Minibinder design against a PD(D/E)XK endonuclease domain-containing protein

Target sequence: MVAISTVLGAAGEHYVMCQLLRRGLIAALAPVGVPNCDIVVTDDIGDRLCAVQVKTRLDKGSDGGWHMSKKHETIVAPRLFYAFLDFGKSLTDPPMCFLVPSATVADVLERAHAVWLSNPGKNGQQHKDSDFRRFLPNYDKVGVPIGCGAGWLEPYREQWNSLVEQVTA

Starting binder sequence: MKKKFKSSDDQYEFAQNILAEAKEVKENPKLSPEEKRRKLAALKKKGQYYLKGGNSEDAEFFVEVFKESLED

Predicted starting complex, target first:
Amino acid sequence: MVAISTVLGAAGEHYVMCQLLRRGLIAALAPVGVPNCDIVVTDDIGDRLCAVQVKTRLDKGSDGGWHMSKKHETIVAPRLFYAFLDFGKSLTDPPMCFLVPSATVADVLERAHAVWLSNPGKNGQQHKDSDFRRFLPNYDKVGVPIGCGAGWLEPYREQWNSLVEQVTA
Amino acid sequence: MKKKFKSSDDQYEFAQNILAEAKEVKENPKLSPEEKRRKLAALKKKGQYYLKGGNSEDAEFFVEVFKESLED
């Protein structure tokens, strides 16, 4: 009994694997159950390693983002990256992948949540803290103006070269 | 009885409020373990009901986020 989100997540991991292997990198899936890492990446001599966590969605409904949690505000390493993958609305849509350093993700999540907490609710009530986070392609759309509005993720789109440089440098 | 959000801002606020309430239940020392389980089940069902009206994948991701937010 496999949930649709589990199969979709596996598809996302394989898309990222495909992109890395086509660029001549050695890439392997981490063992099942390893926290915070889906793919380990190195060059052909094994000198440097990077880790990638894949977050996958379809372009249906909601705020356009990926779910995250408070723990992602502290999971930071210079060679840890997130691949935020959107498979689009239909099977014929090209996938979009944003490769984002873990430090950037952590900073954005923390700043976005702080602003949201400081905003009044729609009925004037104070927002209450939780561990719920969303990584959004447009935070302005949810009233969280942190400089990450429409298009802010475009510099990270398909930026496999930044990961290649980390592994081969 | 489907409820559709007027905007992504409304959906975001609804999800945040449900998960904040769930955290308050989880951390309330005055509730028995059975009462915690009952209240959390009700919050999960409420979140799934409202999110399912818009997109079944959002409802499925809500379940994952709900579980993750309550584990430590």

Every structure and outcome here was predicted, and none came from a binding measurement.

1. The first design carried E57Y in helix 3 of the binder, where Glu57 lay against target Leu58 and Lys60. The swap was predicted to be helpful, and this design became the baseline. Tyr57 kept the same neighbours, which an aromatic ring may have covered better. Elsewhere, binder Ser8 and Gln11 gained hydrogen bonds to target Ser62, and binder Glu13 to target His127, while binder Gln16 lost its bond to target Ser130.

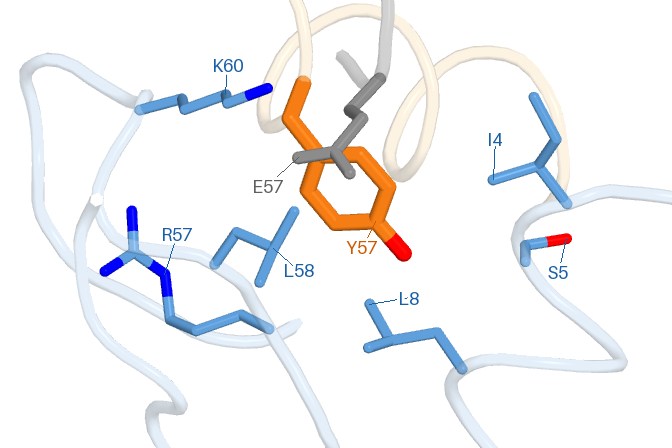
E57Y, with the old side chain in gray, the new one in orange and target residues, including Leu58 and Lys60, in blue. Here and below, any dashes link polar atoms that lie close in one sampled model; a bond that most other predictions lack is treated as absent in the text.

2. S8V and A20E were made together in helix 1. Binder Ser8 had hydrogen-bonded to the backbone of target Ser62 and touched Asp63 and Lys141, while binder Ala20 rested on target Lys128. The pair was predicted to be very harmful, and the binder could not be placed reliably. Losing the serine hydroxyl or crowding the alanine site could have been responsible, but the two were not separated.

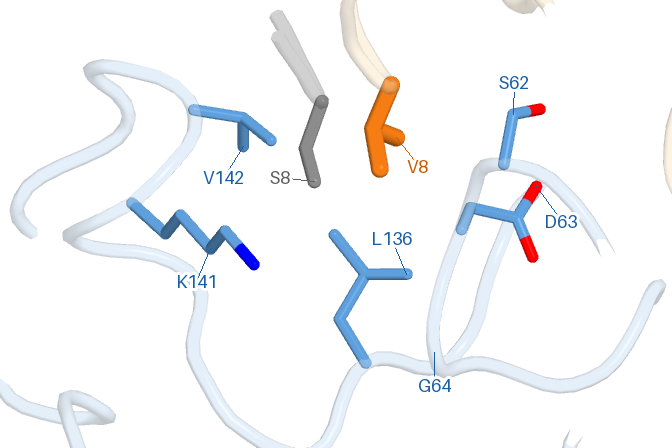
S8V with target Ser62, Asp63 and Lys141.

3. E13P replaced a helix 1 glutamate that hydrogen-bonded to target Gln125, His127 and the backbone of Lys122. Predicted to be severely harmful, the swap left no dependable model of the complex. Proline lacks both the carboxylate and a backbone amide hydrogen, so it probably disturbed the helix as well as removing those bonds.

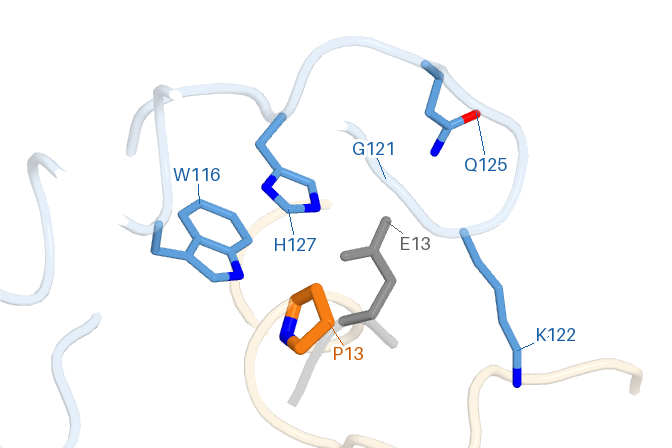
E13P with target Lys122, Gln125 and His127.

4. This design combined D58T and L70I in helix 3. Binder Asp58 had only grazed target Lys60, Gly61, Ser62 and Arg134, and binder Leu70 had no lasting target contact. The combination was predicted to be helpful, and both swaps entered the baseline. The binder shifted on the target, with its Thr58 hydrogen-bonding to target Asp63 and His67 and its Ile70 still without a steady partner. Binder Asp9 traded a salt bridge with target Lys122 for one with Arg134 and a hydrogen bond to Trp116. Binder Tyr12 left target Val142 and gained a bond to His113. A neutral hydroxyl plausibly suited the acidic target Asp63 better than a carboxylate would, although neither swap was tested alone.

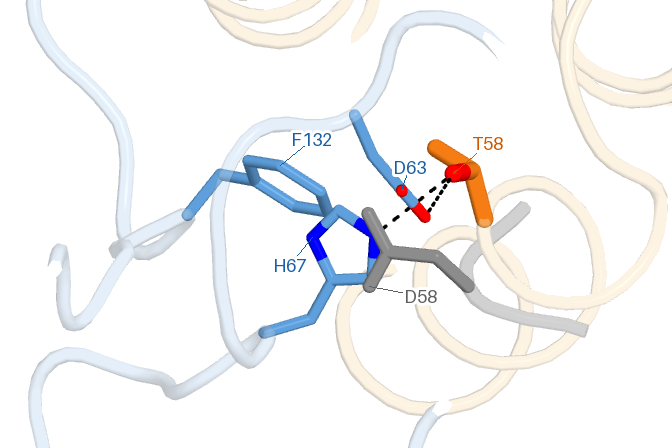
D58T with target Asp63, His67 and Phe132, the old binder laid onto the new pose.

5. S69V altered a helix 3 serine that sat against target Asp131. It was predicted to be harmful and was dropped. Val69 still touched that aspartate, but binder Val65 lost its contact with target Phe132. A branched, nonpolar side chain may have fitted less well beside the carboxylate.

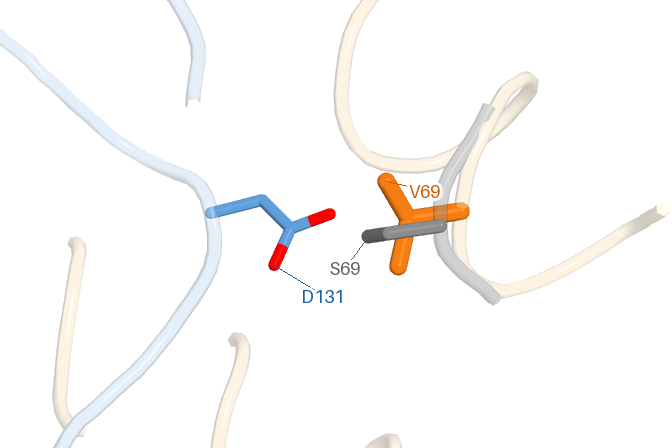
S69V beside target Asp131.

6. Q16E was paired with E60D. In helix 1, binder Gln16 had touched target Trp116 and hydrogen-bonded to Ser130 and the backbones of Ser130 and Phe132. In helix 3, binder Glu60 had hydrogen-bonded to target Ser5. Together the swaps were predicted to be very harmful, and no trustworthy bound arrangement emerged. Glutamate cannot donate hydrogen bonds as an amide does, which offered a possible cause, though this design alone could not apportion the loss.

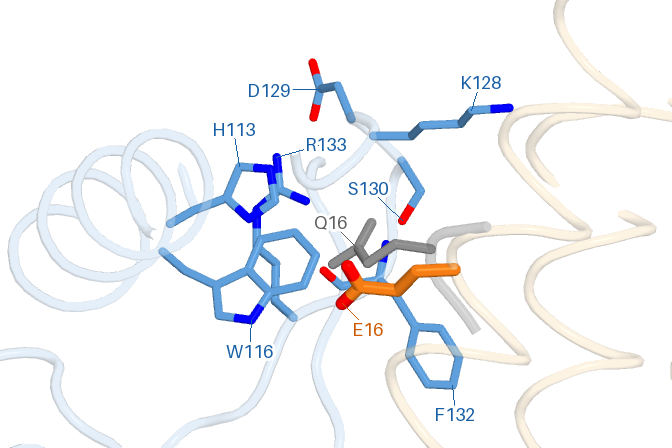
Q16E with target Trp116, Ser130 and Phe132.

7. Y12E changed a helix 1 tyrosine that lay among target His113, Trp116, Phe132, Arg133 and Arg134, hydrogen-bonding to His113 and the Phe132 backbone. The prediction was that this swap was strongly harmful, and the binder's position became uncertain. Glutamate probably could not replace the ring's broad surface, and it would have brought a charge into a partly aromatic site.

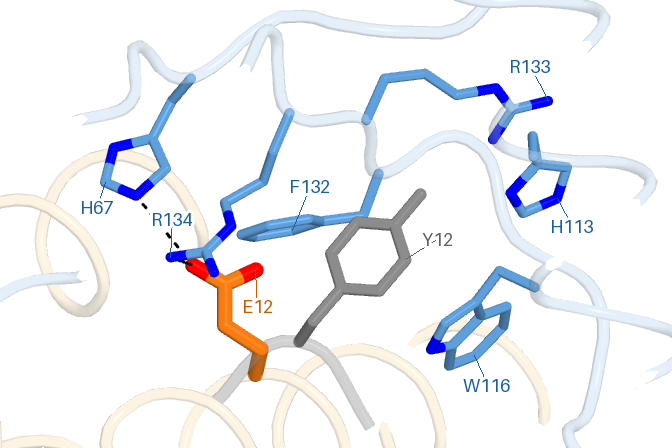
Y12E among target His113, Trp116, Phe132 and Arg134.

8. In helix 3, E68W replaced the salt-bridge partner of target Lys71. The swap was predicted to be highly harmful, with no reliable complex to inspect. Loss of the charge pair, the bulk of the indole or both could have accounted for it.

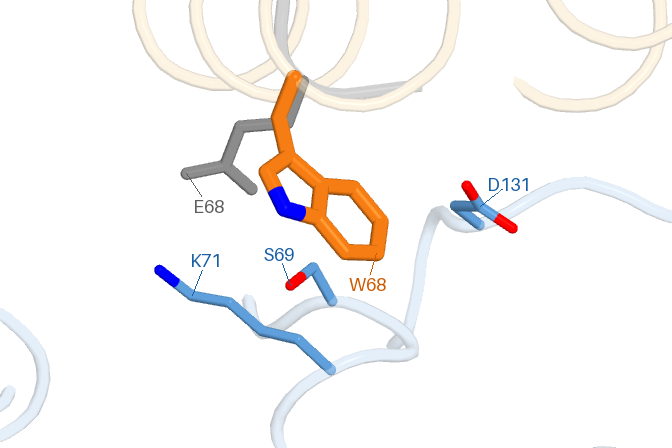
E68W with target Ser69, Lys71 and Asp131.

9. N55H fell in the loop before helix 3, where binder Asn55 hydrogen-bonded to target Asp63. The baseline stood, as the swap was predicted to be harmful. His55 touched target Gly61 instead, and the bonds from binder Asp9 to target Trp116 and from binder Tyr12 to target His113 disappeared. New polar contacts from binder Glu13 and Glu24 apparently did not compensate, suggesting that the asparagine helped hold the binder in register.

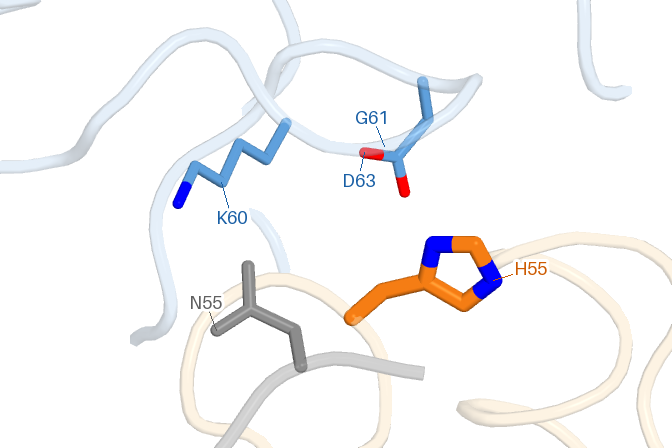
N55H with target Lys60, Gly61 and Asp63.

10. Q16N shortened the helix 1 amide that touched target Trp116 and bonded to Ser130 and the Phe132 backbone. This swap was predicted to be helpful and joined the baseline. Asn16 gave up the bond to target Phe132 but kept the Trp116 contact and its bonds to Ser130, against which it now also nestled. Binder Asp10 came to touch target Lys122, while binder Tyr57 lost a bond to the backbone of target Thr56. The shorter amide may have allowed a snugger fit against this target loop while still donating hydrogen bonds.

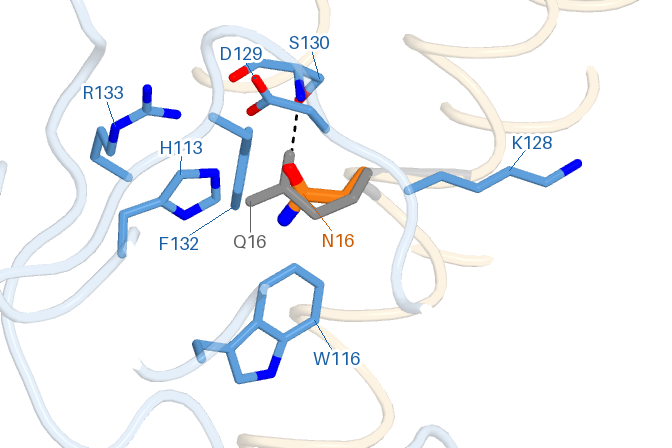
Q16N with target Trp116, Ser130 and Phe132.

11. E60D was next made alone, at the helix 3 glutamate bonded to target Ser5. It was predicted to be harmless, with no real gain, and was not kept. Asp60 preserved the bond and lay against the serine, although binder Asp10 lost touch with target Lys122. This tolerance pointed to Q16E as the likelier cause in design 6, allowing for the change of baseline in between.

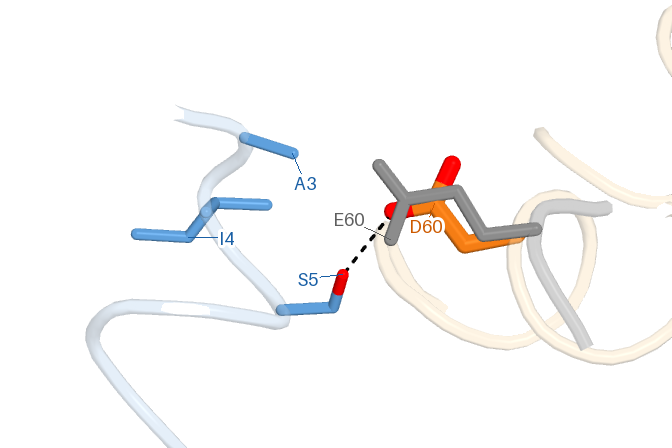
E60D with target Ala3, Ile4 and Ser5.

12. D9A and N17W were combined in helix 1. Binder Asp9 had formed a salt bridge with target Arg134, bonded to Trp116 and touched Val142, whereas binder Asn17 only brushed target Lys128. The pair was predicted to be very harmful. Ala9 held no steady contact, and Trp17 leaned on target Lys128. Binder Ser8 exchanged its backbone bond with target Ser62 for a bond to Asp63. Removing the aspartate's polar interactions seemed the likelier cause, but the tryptophan could not be excluded.

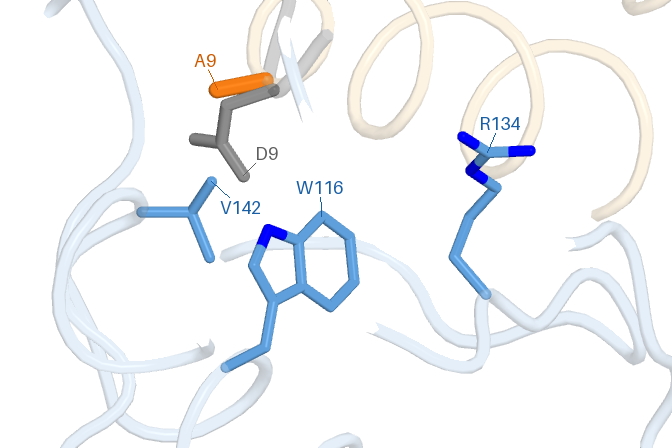
D9A with target Trp116, Arg134 and Val142.

13. K6E reversed the charge of a binder loop residue that had no regular target partner. The swap was predicted to be neutral, leaving the baseline unchanged. Glu6 did form a salt bridge with target Lys122, but a charge pair between loops may have been too mobile or too exposed to water to add much.

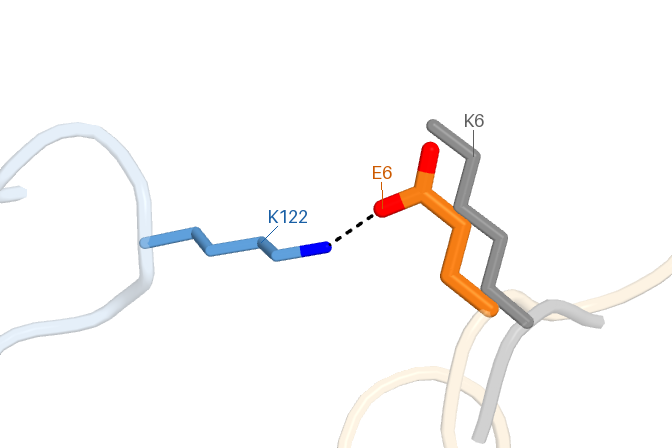
K6E beside target Lys122.

14. Y12L put an aliphatic side chain in place of the helix 1 tyrosine that bonded to target His113 and the Phe132 backbone and lay against Trp116, Arg133 and Arg134. It was predicted to be severely harmful, and no convincing placement was found. Taken with Y12E, this suggested that hydrophobicity alone was insufficient and that the site needed the ring, the hydroxyl or both.

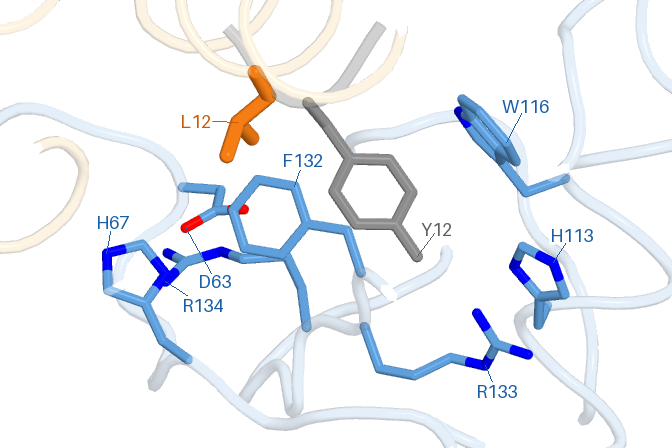
Y12L among target His113, Trp116, Phe132 and Arg134.

15. S56E lengthened a residue at the start of helix 3 that only skimmed target Ile4. Predicted to be harmless but no improvement, it was not carried forward. Glu56 made equally faint contact, so the position probably lay too near the edge of the interface to matter much.

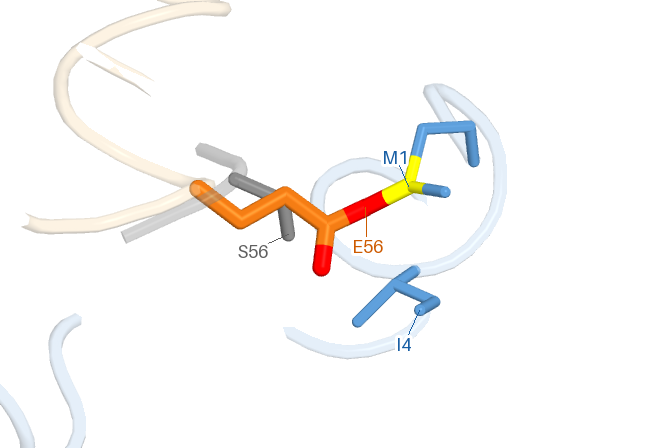
S56E with target Met1 and Ile4.

16. S7H came with E60L. Binder Ser7, in a loop, had lightly touched target Ser62, and binder Glu60 had hydrogen-bonded to target Ser5. The two were predicted to be harmful together. His7 remained marginal and Leu60 hardly reached target Ser5, while contacts from binder Asp9 to target Val142 and from binder Asn55 to target Asp63 loosened. Since aspartate had been tolerated at position 60, the missing hydrogen bond was a reasonable suspect, though it was not isolated.

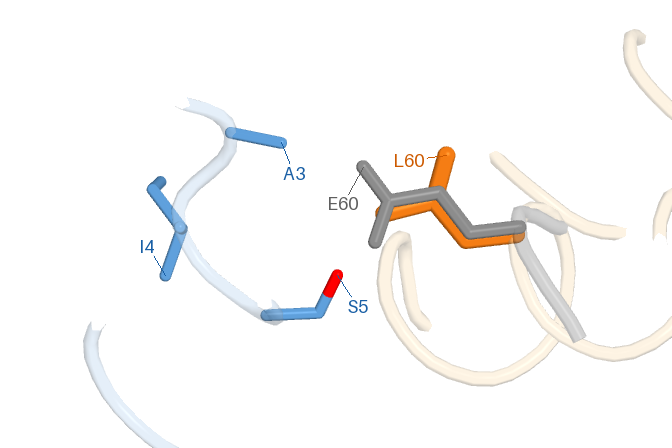
E60L with target Ala3, Ile4 and Ser5.

17. S69Y returned to the helix 3 serine beside target Asp131. This swap was predicted to be strongly harmful. Tyr69 hydrogen-bonded to the aspartate, but binder Ser8, Asp9 and Tyr12 lost their bonds to target Ser62, Trp116 and His113, respectively. Binder Lys23 also came close to the like-charged target Lys70. Accommodating the large ring probably displaced helix 1, costing more than the new bond returned.

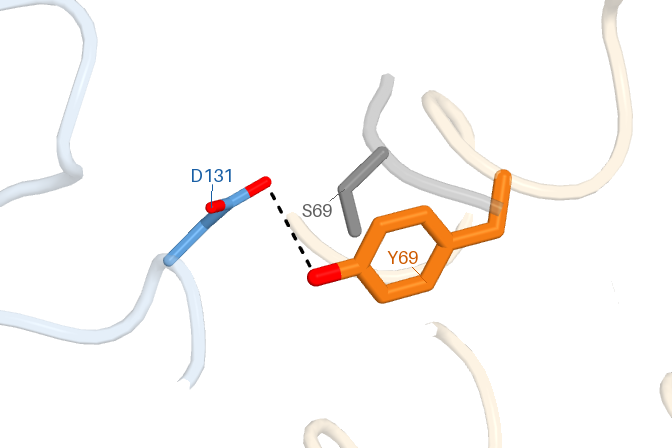
S69Y beside target Asp131.

18. A15L enlarged a helix 1 alanine that rested on target Phe132. The swap was predicted to be very harmful. Leu15 still met the ring, binder Tyr57 regained its bond to the backbone of target Thr56, and binder Asn55 no longer pressed against target Asp63. These modest changes did not explain so large a loss, although crowding was possible.

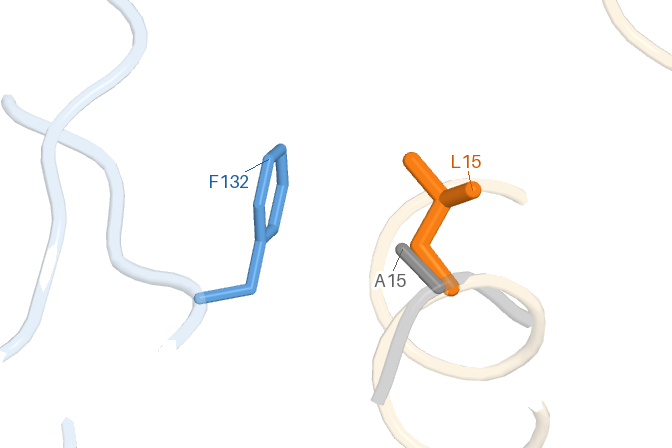
A15L beside target Phe132.

The best overall was design 10, which carried Q16N, E57Y, D58T and L70I. It was predicted to be far better than the starting binder, and its interface was modelled with confidence.

Final binder sequence: MKKKFKSSDDQYEFANNILAEAKEVKENPKLSPEEKRRKLAALKKKGQYYLKGGNSYTAEFFVEVFKESIED

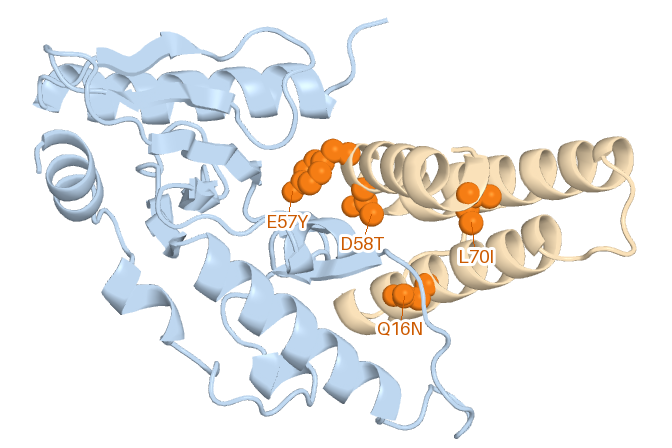
The whole final complex, with the target in pale blue, the binder in pale orange and the side chains that differ from the start as orange spheres.

The predictions favoured a binder that met this target with helices 1 and 3. On helix 1, they preferred tyrosine at position 12, set among target His113, Trp116, Phe132 and Arg134, and a small alanine at 15 against target Phe132. Position 16 did best with a short, neutral amide bonding to target Ser130. Binder Asp9, paired with target Arg134, and binder Ser8, beside target Ser62, also appeared worth keeping, though both were changed only in double swaps.

On helix 3 and its preceding loop, the predictions favoured asparagine at 55 for target Asp63, tyrosine at 57, glutamate at 68 for target Lys71, and a small serine at 69 beside target Asp131. Threonine at 58, which arrived together with Ile70, supplied a hydroxyl near target Asp63 and His67, and either acidic residue served at 60 to bond target Ser5. In the final model, binder Tyr57 lay on target Ser5 and Leu8. Binder Leu19, Phe61 and Val65 gathered around target Phe132 but were never varied.

The predictions disfavoured proline within helix 1, glutamate or leucine at 12, added bulk at 15, 68 or 69, and probably a negative charge at 16. Acidic swaps at the peripheral positions 6 and 56 made little difference, and a new local bond was no sign of a better design when established contacts were lost along with it.